User: The target is a class II aldolase/adducin family protein from Clostridioides difficile.

Target sequence: MLDSLKGKVVEIAIKAEHYGLCKEKTGNFSIRDKDTGYILITPSGIGREELNVEHICVLDLNGNVIEVEKGIKPSSEVLMHIEIYKIRENINAISHTHSLYATAFSVAKKPIIPIVYESVNYGGYVDIAPYERPGTLKLAKSVSKLLIDTDACLLERHGLTTVNASFN

Starting binder sequence: SPPFRPRDFILFILFIDLMLAFQAAALASGGDEESIDRAIDRVVAAFPNLPDELREMVRERRPALRDALIAMRRDGTPFDIRPFL

Structure prediction before any mutation:
């Protein structure tokens, strides 16, 4: 179901890898369908060169699987995506990336000075969620809270999460 | 406002990552103008396949970028990236 939107998730994931935002199967991307409210998310453990439409997982906002190919599991960060969509009604795309810089900076443990950014709907800055174990609800709630009024959040020793109102 | 396209979302992600890279490189620098300029060049060179739009933005806005990074490095002035959007 929703093959056109699944294609867009695949496209975003492939482009992100091309620009160096995803090292070796890392990163996860999702789109929310406006009509159903379903979340279309990248699978865990599938490389970008093998990624196609059939691998994209469809869930509802309660985390119930609507459609998944046999043997495929959603991204291990799916809880983070769900929590963000619950809090931000005006977004329909989420990216979590492990870029060269975000990885290197988190390893270096250097202090981050606030970056001032203004979105169409909010003032704010890129902030840092403290380290939490990936895939946990605690991480998901920490990141979603910081993304209430900004579109980008750095995750300490992990990566960068960004959101967008629409990709159309 | 026009609707966001998939390429525009990727460009936004790359823009944020580039700004974070400039901040880190500047914090690691000597903080003088020459050190900050070298840091800017090193960051740009380290990004694989940096889109021409971002390369051009850095080239065109370099004085403002340098001044913002110097201020941030000198006294913790928040790095304001709005002029570069």
């Amino acid at each position: 179901m929703l093959d056109s939107l699944k294609g867009k998730v695949v496209e975003i994931a492939i482009k992100a890898e091309h620009y160096g935002l995803c090292k070796e199967k890392t990163g996860n991307f999702s789109i929310r369908d406006k009509d159903t409210g379903y979340i279309l998310i990248t699978p865990s453990g599938i490389g970008r060169e093998e990624l196609n439409v059939e691998h994209i997982c469809v869930l509802d906002l309660n985390g119930n699987v609507i459609e998944v190919e046999k043997g495929i599991k959603p991204s291990s960060e799916v809880l983070m995506h769900i929590e963000i969509y619950k809090i931000r009604e005006n977004i329909n795309a989420i990216s979590h990336t492990h870029s060269l810089y975000a990885t290197a900076f988190s390893v270096a443990k250097k202090p981050i000075i606030p970056i001032v950014y203004e979105s169409v709907n909010y003032g704010g800055y890129v902030d840092i969620a403290p380290y939490e174990r990936p895939g946990t609800l605690k991480l998901a709630k920490s990141v979603s809270k910081l993304l209430i009024d900004t579109d980008a959040c750095l995750l300490e020793r992990h990566g960068l999460t960004t959101v967008n109102a629409s990709f159309n | 406002s026009p609707p966001f396209r998939p390429r525009d979302f990727i460009l936004f992600i790359l823009f944020i990552d580039l700004m974070l890279a400039f901040q880190a490189a500047a914090l690691a620098s000597g903080g003088d103008e020459e050190s900050i300029d070298r840091a800017i060049d090193r960051v740009v060179a380290a990004f694989p396949n940096l889109p021409d739009e971002l390369r051009e933005m850095v080239r065109e806005r370099r004085p403002a970028l340098r001044d913002a990074l110097i201020a941030m490095r000198r006294d913790g002035t928040p790095f304001d990236i709005r002029p570069f959007l």

Model: All structures and binding effects discussed here are computed rather than measured.

User: Is the binder predicted to be worse after F4L and M19I than the starting design?

Model: Yes, it is predicted to bind worse. Neither the binder's loop residue F4 nor its first-helix residue M19 has a steady target contact. L4 only grazes the target's Y117, and I19 stays out of contact. The binder's R5 even gains a salt bridge with the target's D151, so the contacts don't explain the decline. The starting design stays.

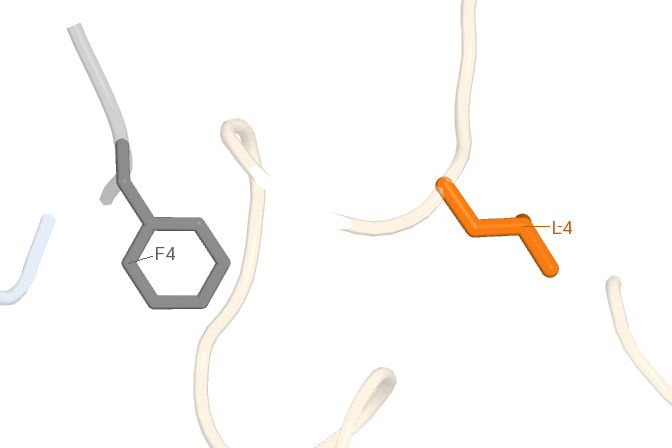
F4L, with the old binder overlaid on the new pose, old side chain gray and new orange; target residues, blue in close-ups, are too distant to appear. These views use one predicted model apiece and draw its polar contacts as dashes; the discussion ignores those that don't recur across predictions.

User: Could F9Y and L27A cost the binder some grip?

Model: Yes, the predicted grip loosens, so neither is kept. In the first helix, F9 lies against the target's strand residues A93 to S95 and T162 to N164. Y9 keeps most of that and adds hydrogen bonds to S95, T162 and V163. Burying a hydroxyl may cost more than those bonds repay, though A27 also gives up a faint touch on the target's I113.

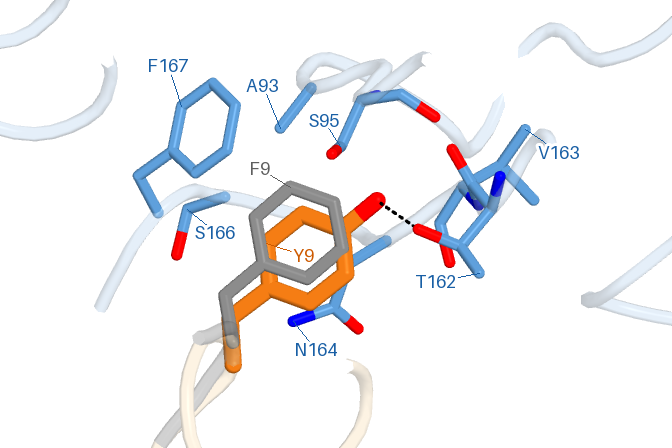
F9Y with target residues A93, S95, T162, V163 and N164.

User: Is the design with I13T and D17H expected to be worse at binding?

Model: No, it's predicted to be better. In the first helix, I13 rests on the target's L21 and S95, whereas T13 hydrogen-bonds to S95 and T162. D17 only hydrogen-bonds to the target's S99. H17 keeps that bond, adds one to T97, and lays its ring against L21, H98 and L160. Both plausibly suit a surface mixing hydroxyls with hydrophobic groups, though their effects can't be separated. This becomes the best design so far.

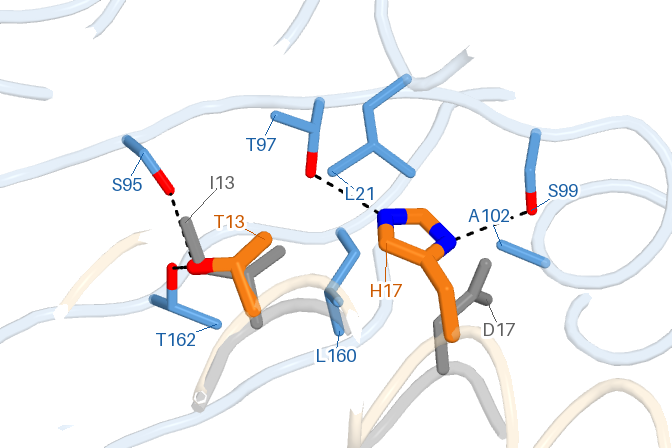
I13T and D17H with target residues L21, S95, T97, S99, L160 and T162.

User: If R5K, F9M and T13W were added, would binding suffer?

Model: Yes, predicted binding would suffer badly, so they are dropped. Binder position 5 has no steady contact either way. M9 reaches the target's I12, A93 and N164 but loses much of the phenyl ring's strand packing. W13 contacts the target's A16, L21 and F29 but forfeits threonine's hydrogen bonds. Either the lost ring or the added bulk could be responsible.

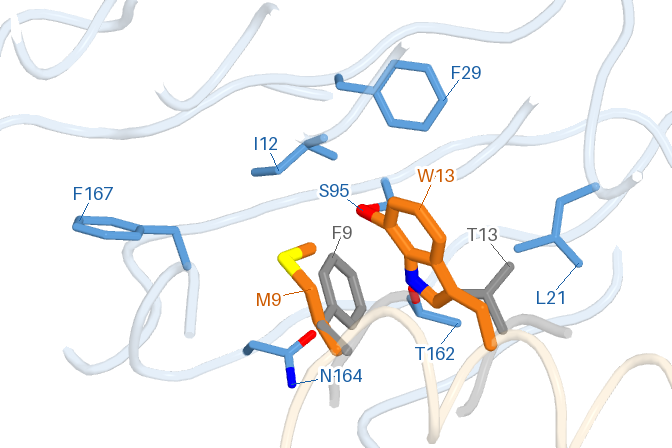
F9M and T13W with target residues I12, L21, F29, S95, T162 and N164.

User: Do L14Q and D80N disrupt association with the target?

Model: Yes, association is predicted to weaken, and neither is kept. The binder's L14 sits against the target's Y19 and L21. Q14 keeps both and hydrogen-bonds to the Y19 backbone, but a polar amide may suit this hydrophobic patch less well. Loop position 80 goes from no steady contact to brushing the target's V116 and Y117, and could also contribute.

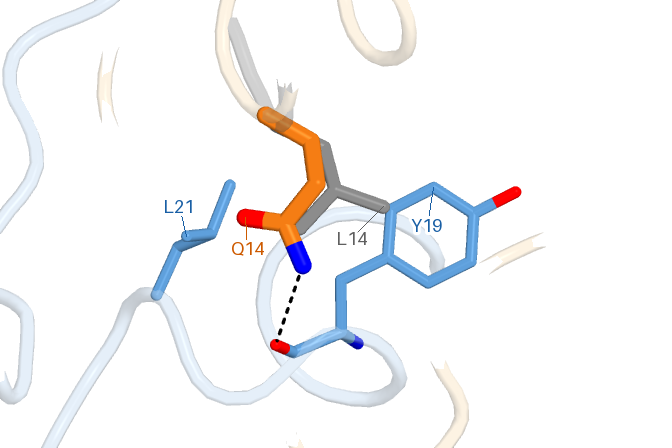
L14Q with target residues Y19 and L21.

User: Is the binder worse after F9S, I10F and L27F than the best design so far?

Model: Yes, it is predicted to bind far worse, so they are discarded. Little S9 retains only the target's N164 and F167, abandoning most of the strand surface. F10 trades the target's I12 and Y19 for L21, while F27 adds K110 and I113 to its contact with F105. Losing the ring at binder position 9 is a likely cause, though it isn't isolated.

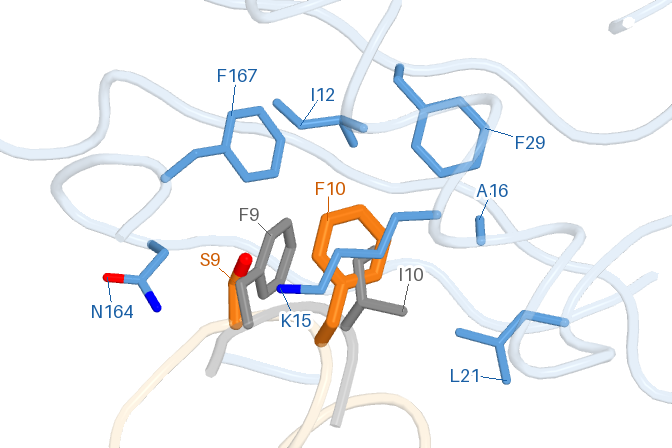
F9S and I10F with target residues I12, K15, A16, L21, N164 and F167.

User: Could R5Y, L20I and A46L loosen the grip?

Model: No, the predicted grip stays about as before, and they aren't adopted. Binder position 5 remains out of contact. L20 meets the target's F105, L154 and L160, while I20 keeps only L154. In the second helix, A46 touches the target's Y101, whereas L46 just skims L100. The contacts don't explain why this thinner packing is tolerated.

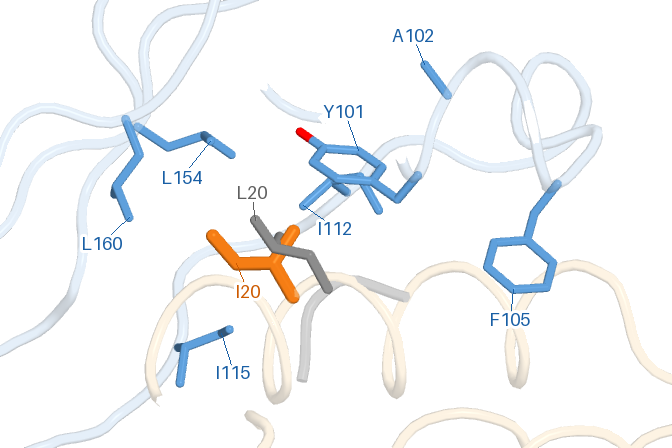
L20I with target residues F105, L154 and L160.

User: Is the design with T13Y and Q23M worse at binding?

Model: Yes, worse by prediction, so both are dropped. Y13 replaces threonine's hydrogen bonds to the target's S95 and T162 with bonds to T97 and the L160 backbone. Meanwhile the binder's H17 loses its bond to T97, and F9 loses the target's T162 and V163. Binder position 23 touches the target's F105 either way. As with tryptophan, a large ring at 13 may disturb its neighbors.

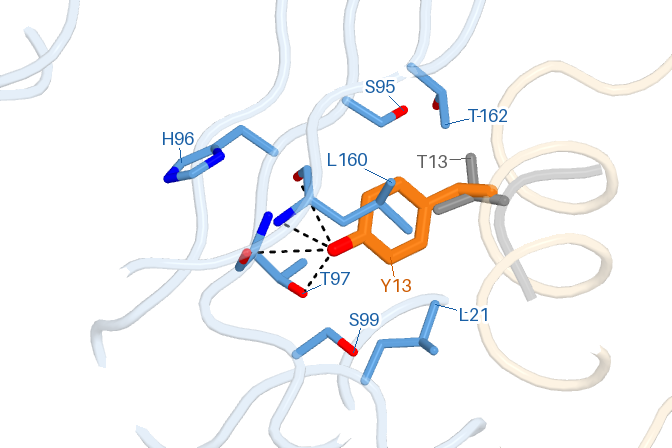
T13Y with target residues L21, S95, T97, L160 and T162.

User: If F4Y and D8M were made, would binding suffer?

Model: No, it is expected to hold steady, and the best design so far stands. Unlike the unengaged F4, Y4 settles against the target's K8, I12, I31 and A93. In the first helix, M8 gives up D8's salt bridge to the target's K15. Gain and loss may cancel, or both may matter little.

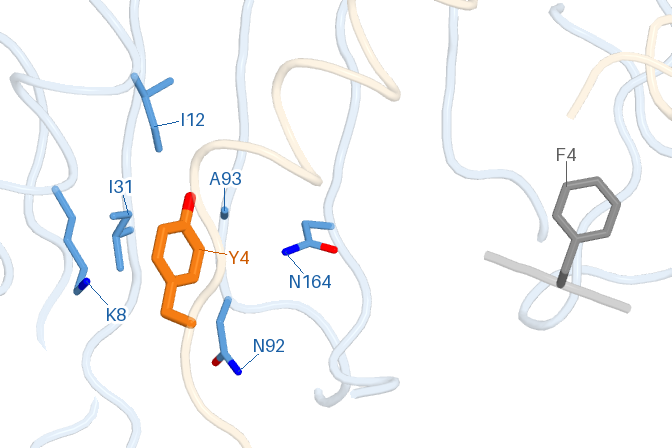
F4Y with target residues K8, I12, I31 and A93, the old binder overlaid on the new pose.

User: Do N49R, M72E and I81M disrupt association?

Model: No, association is predicted to improve. The binder's loop residue N49 hydrogen-bonds to the backbone of the target's H18, and the longer R49 also bonds to its side chain. Position 72, in the third helix, has no steady contact either way. In the tail, I81 rests on the target's I115, while M81 only grazes V126.

The pose shifts too, and the binder's F4 settles onto the target's I12, I31 and A93. That packing and the extra bond may explain the gain, but no single substitution can be credited. All three join the best design so far.

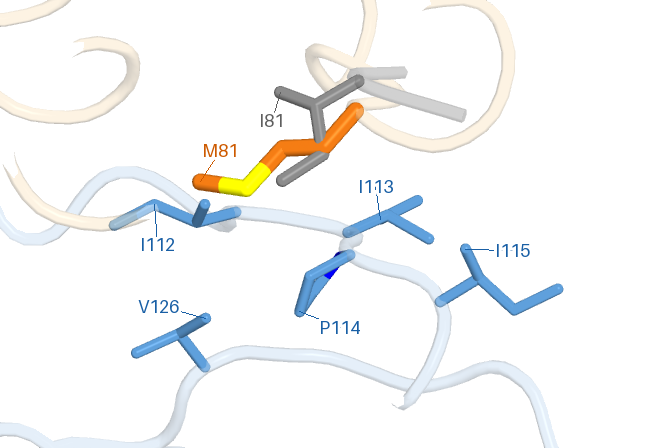
I81M with target residues I115 and V126.

User: Is the binder worse after F12W and A21E?

Model: Yes, it is predicted to bind worse, so neither stays. The binder's F12 contacts the target's D151 and T162, and W12 adds I115 and Y117. The binder's A21 touches the target's Y101, while E21 hydrogen-bonds to S99 and the backbone of L100 and Y101. However, the binder's F4 loses its hydrophobic patch. That loss, or the cost of partly burying a charge, may outweigh the additions.

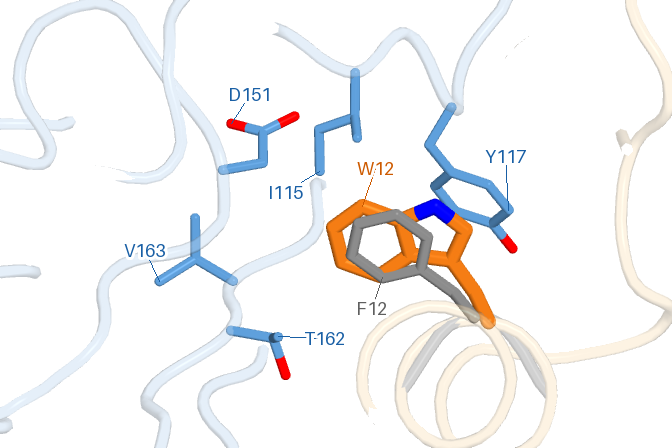
F12W with target residues I115, Y117, D151 and T162.

User: Could F12M, P51L and D80M cost it some grip?

Model: Yes, the predicted grip loosens sharply, and they are set aside. The binder's M12 leaves the target's D151 and T162 for Y122. In the loops, L51 keeps proline's contact with the target's Y19, and M80 newly touches V116. The pose shifts and the binder's F4 comes off its patch. The ring at 12 or the rigid proline may help hold the earlier arrangement.

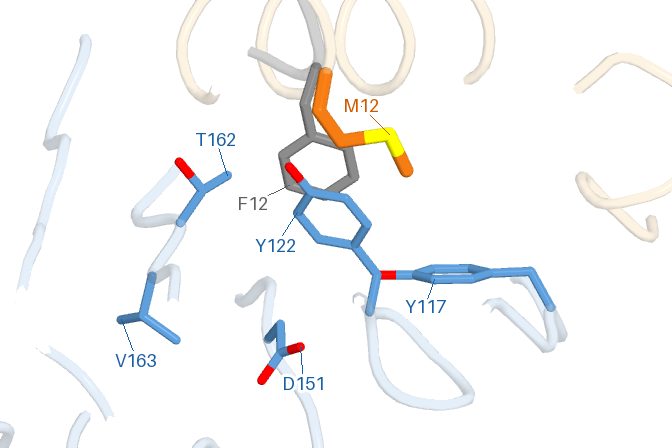
F12M with target residues Y122, D151 and T162.

User: Is the design with I16V, L27Q and T77V worse at binding?

Model: Yes, far worse by prediction, so none is kept. The binder's V16 still meets the target's A152 and L160, with a shorter side chain. Q27 loses leucine's contacts with the target's F105 and K110, and loop position 77 stays unengaged. The pose moves and the binder's F4 loses its patch. Reduced hydrophobic packing along the first helix is a plausible cause.

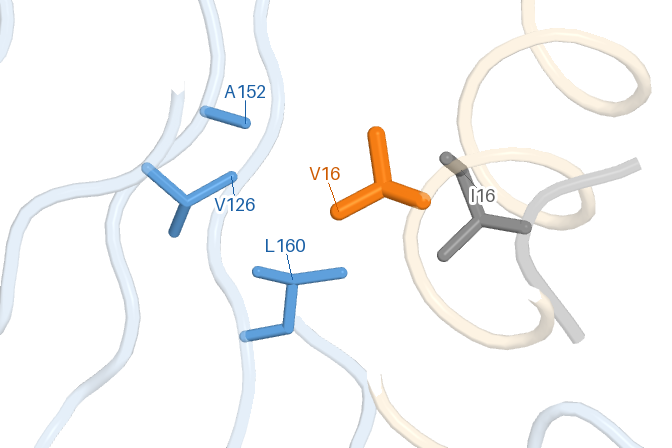
I16V with target residues V126, A152 and L160.

User: If F4L and L85M were made, would binding suffer?

Model: Yes, predicted binding would fall steeply, and both are dropped. The binder's F4 here lies against the target's I12, I31, A93 and N164, while L4 has no steady contact. The terminal residue 85 moves from the target's Y117 to Y122. As the pose shifts, the first helix loses contacts with the target's Y101 and F105. Leucine may anchor less well than a ring, though L85M could share the blame.

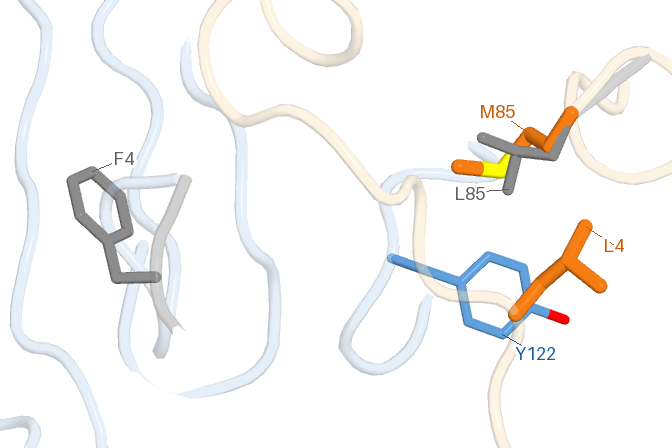
F4L and L85M with target residue Y122, the old binder overlaid on the new pose.

User: Do R7Y, I16V and E53P disrupt association?

Model: Yes, association is predicted to weaken greatly, so they aren't kept. Y7 loses R7's faint touch on the target's K15. V16 again meets the target's A152 and L160, and the pose again shifts, displacing the binder's F4. Position 53 has no steady contact, but proline could disturb the third helix. Both designs with I16V fare badly, which casts suspicion on valine without isolating it.

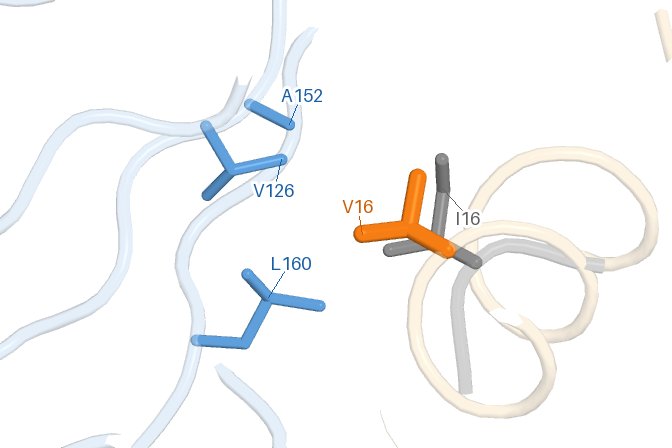
I16V with target residues V126, A152 and L160.

User: Which design is best overall?

Model: The one carrying I13T, D17H, N49R, M72E and I81M. It is predicted to bind far better than the start, and its modelled interface is confident.

Final sequence: SPPFRPRDFILFTLFIHLMLAFQAAALASGGDEESIDRAIDRVVAAFPRLPDELREMVRERRPALRDALIAERRDGTPFDMRPFL

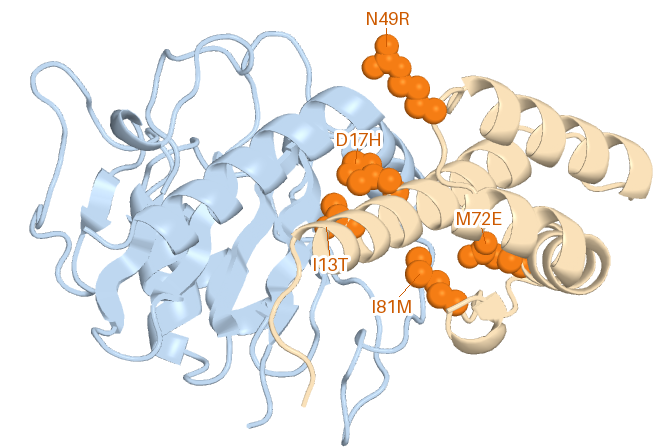
The final complex, target pale blue and binder pale orange, with side chains that differ from the start as orange spheres.

User: What does this target want from a binder?

Model: The predictions favor a first helix with a largely hydrophobic face and a compact polar center. Its F9 covers the target's strands around A93 and V163, I10 and L14 meet the target's Y19 and L21, F12 rests on D151 and T162, and I16 meets A152 and L160. Further along, the binder's L20, A24 and L27 contact the target's F105. At the center, the favored pair is a small hydroxyl at 13 and histidine at 17, bonding to the target's T162 and T97. Outside that helix, the best design has an aromatic ring at 4 on the target's I12 and I31, and arginine at 49 bonding to H18.

Since substitutions always come in groups, the cautions are inferences. The predictions disfavor replacing phenylalanine at binder positions 9 or 12, large rings at 13, leucine at 4, valine at 16, and polar or charged side chains at 14, 21 or 27. Extra hydrogen bonds alone don't ensure better predicted binding, especially when hydrophobic packing is lost elsewhere.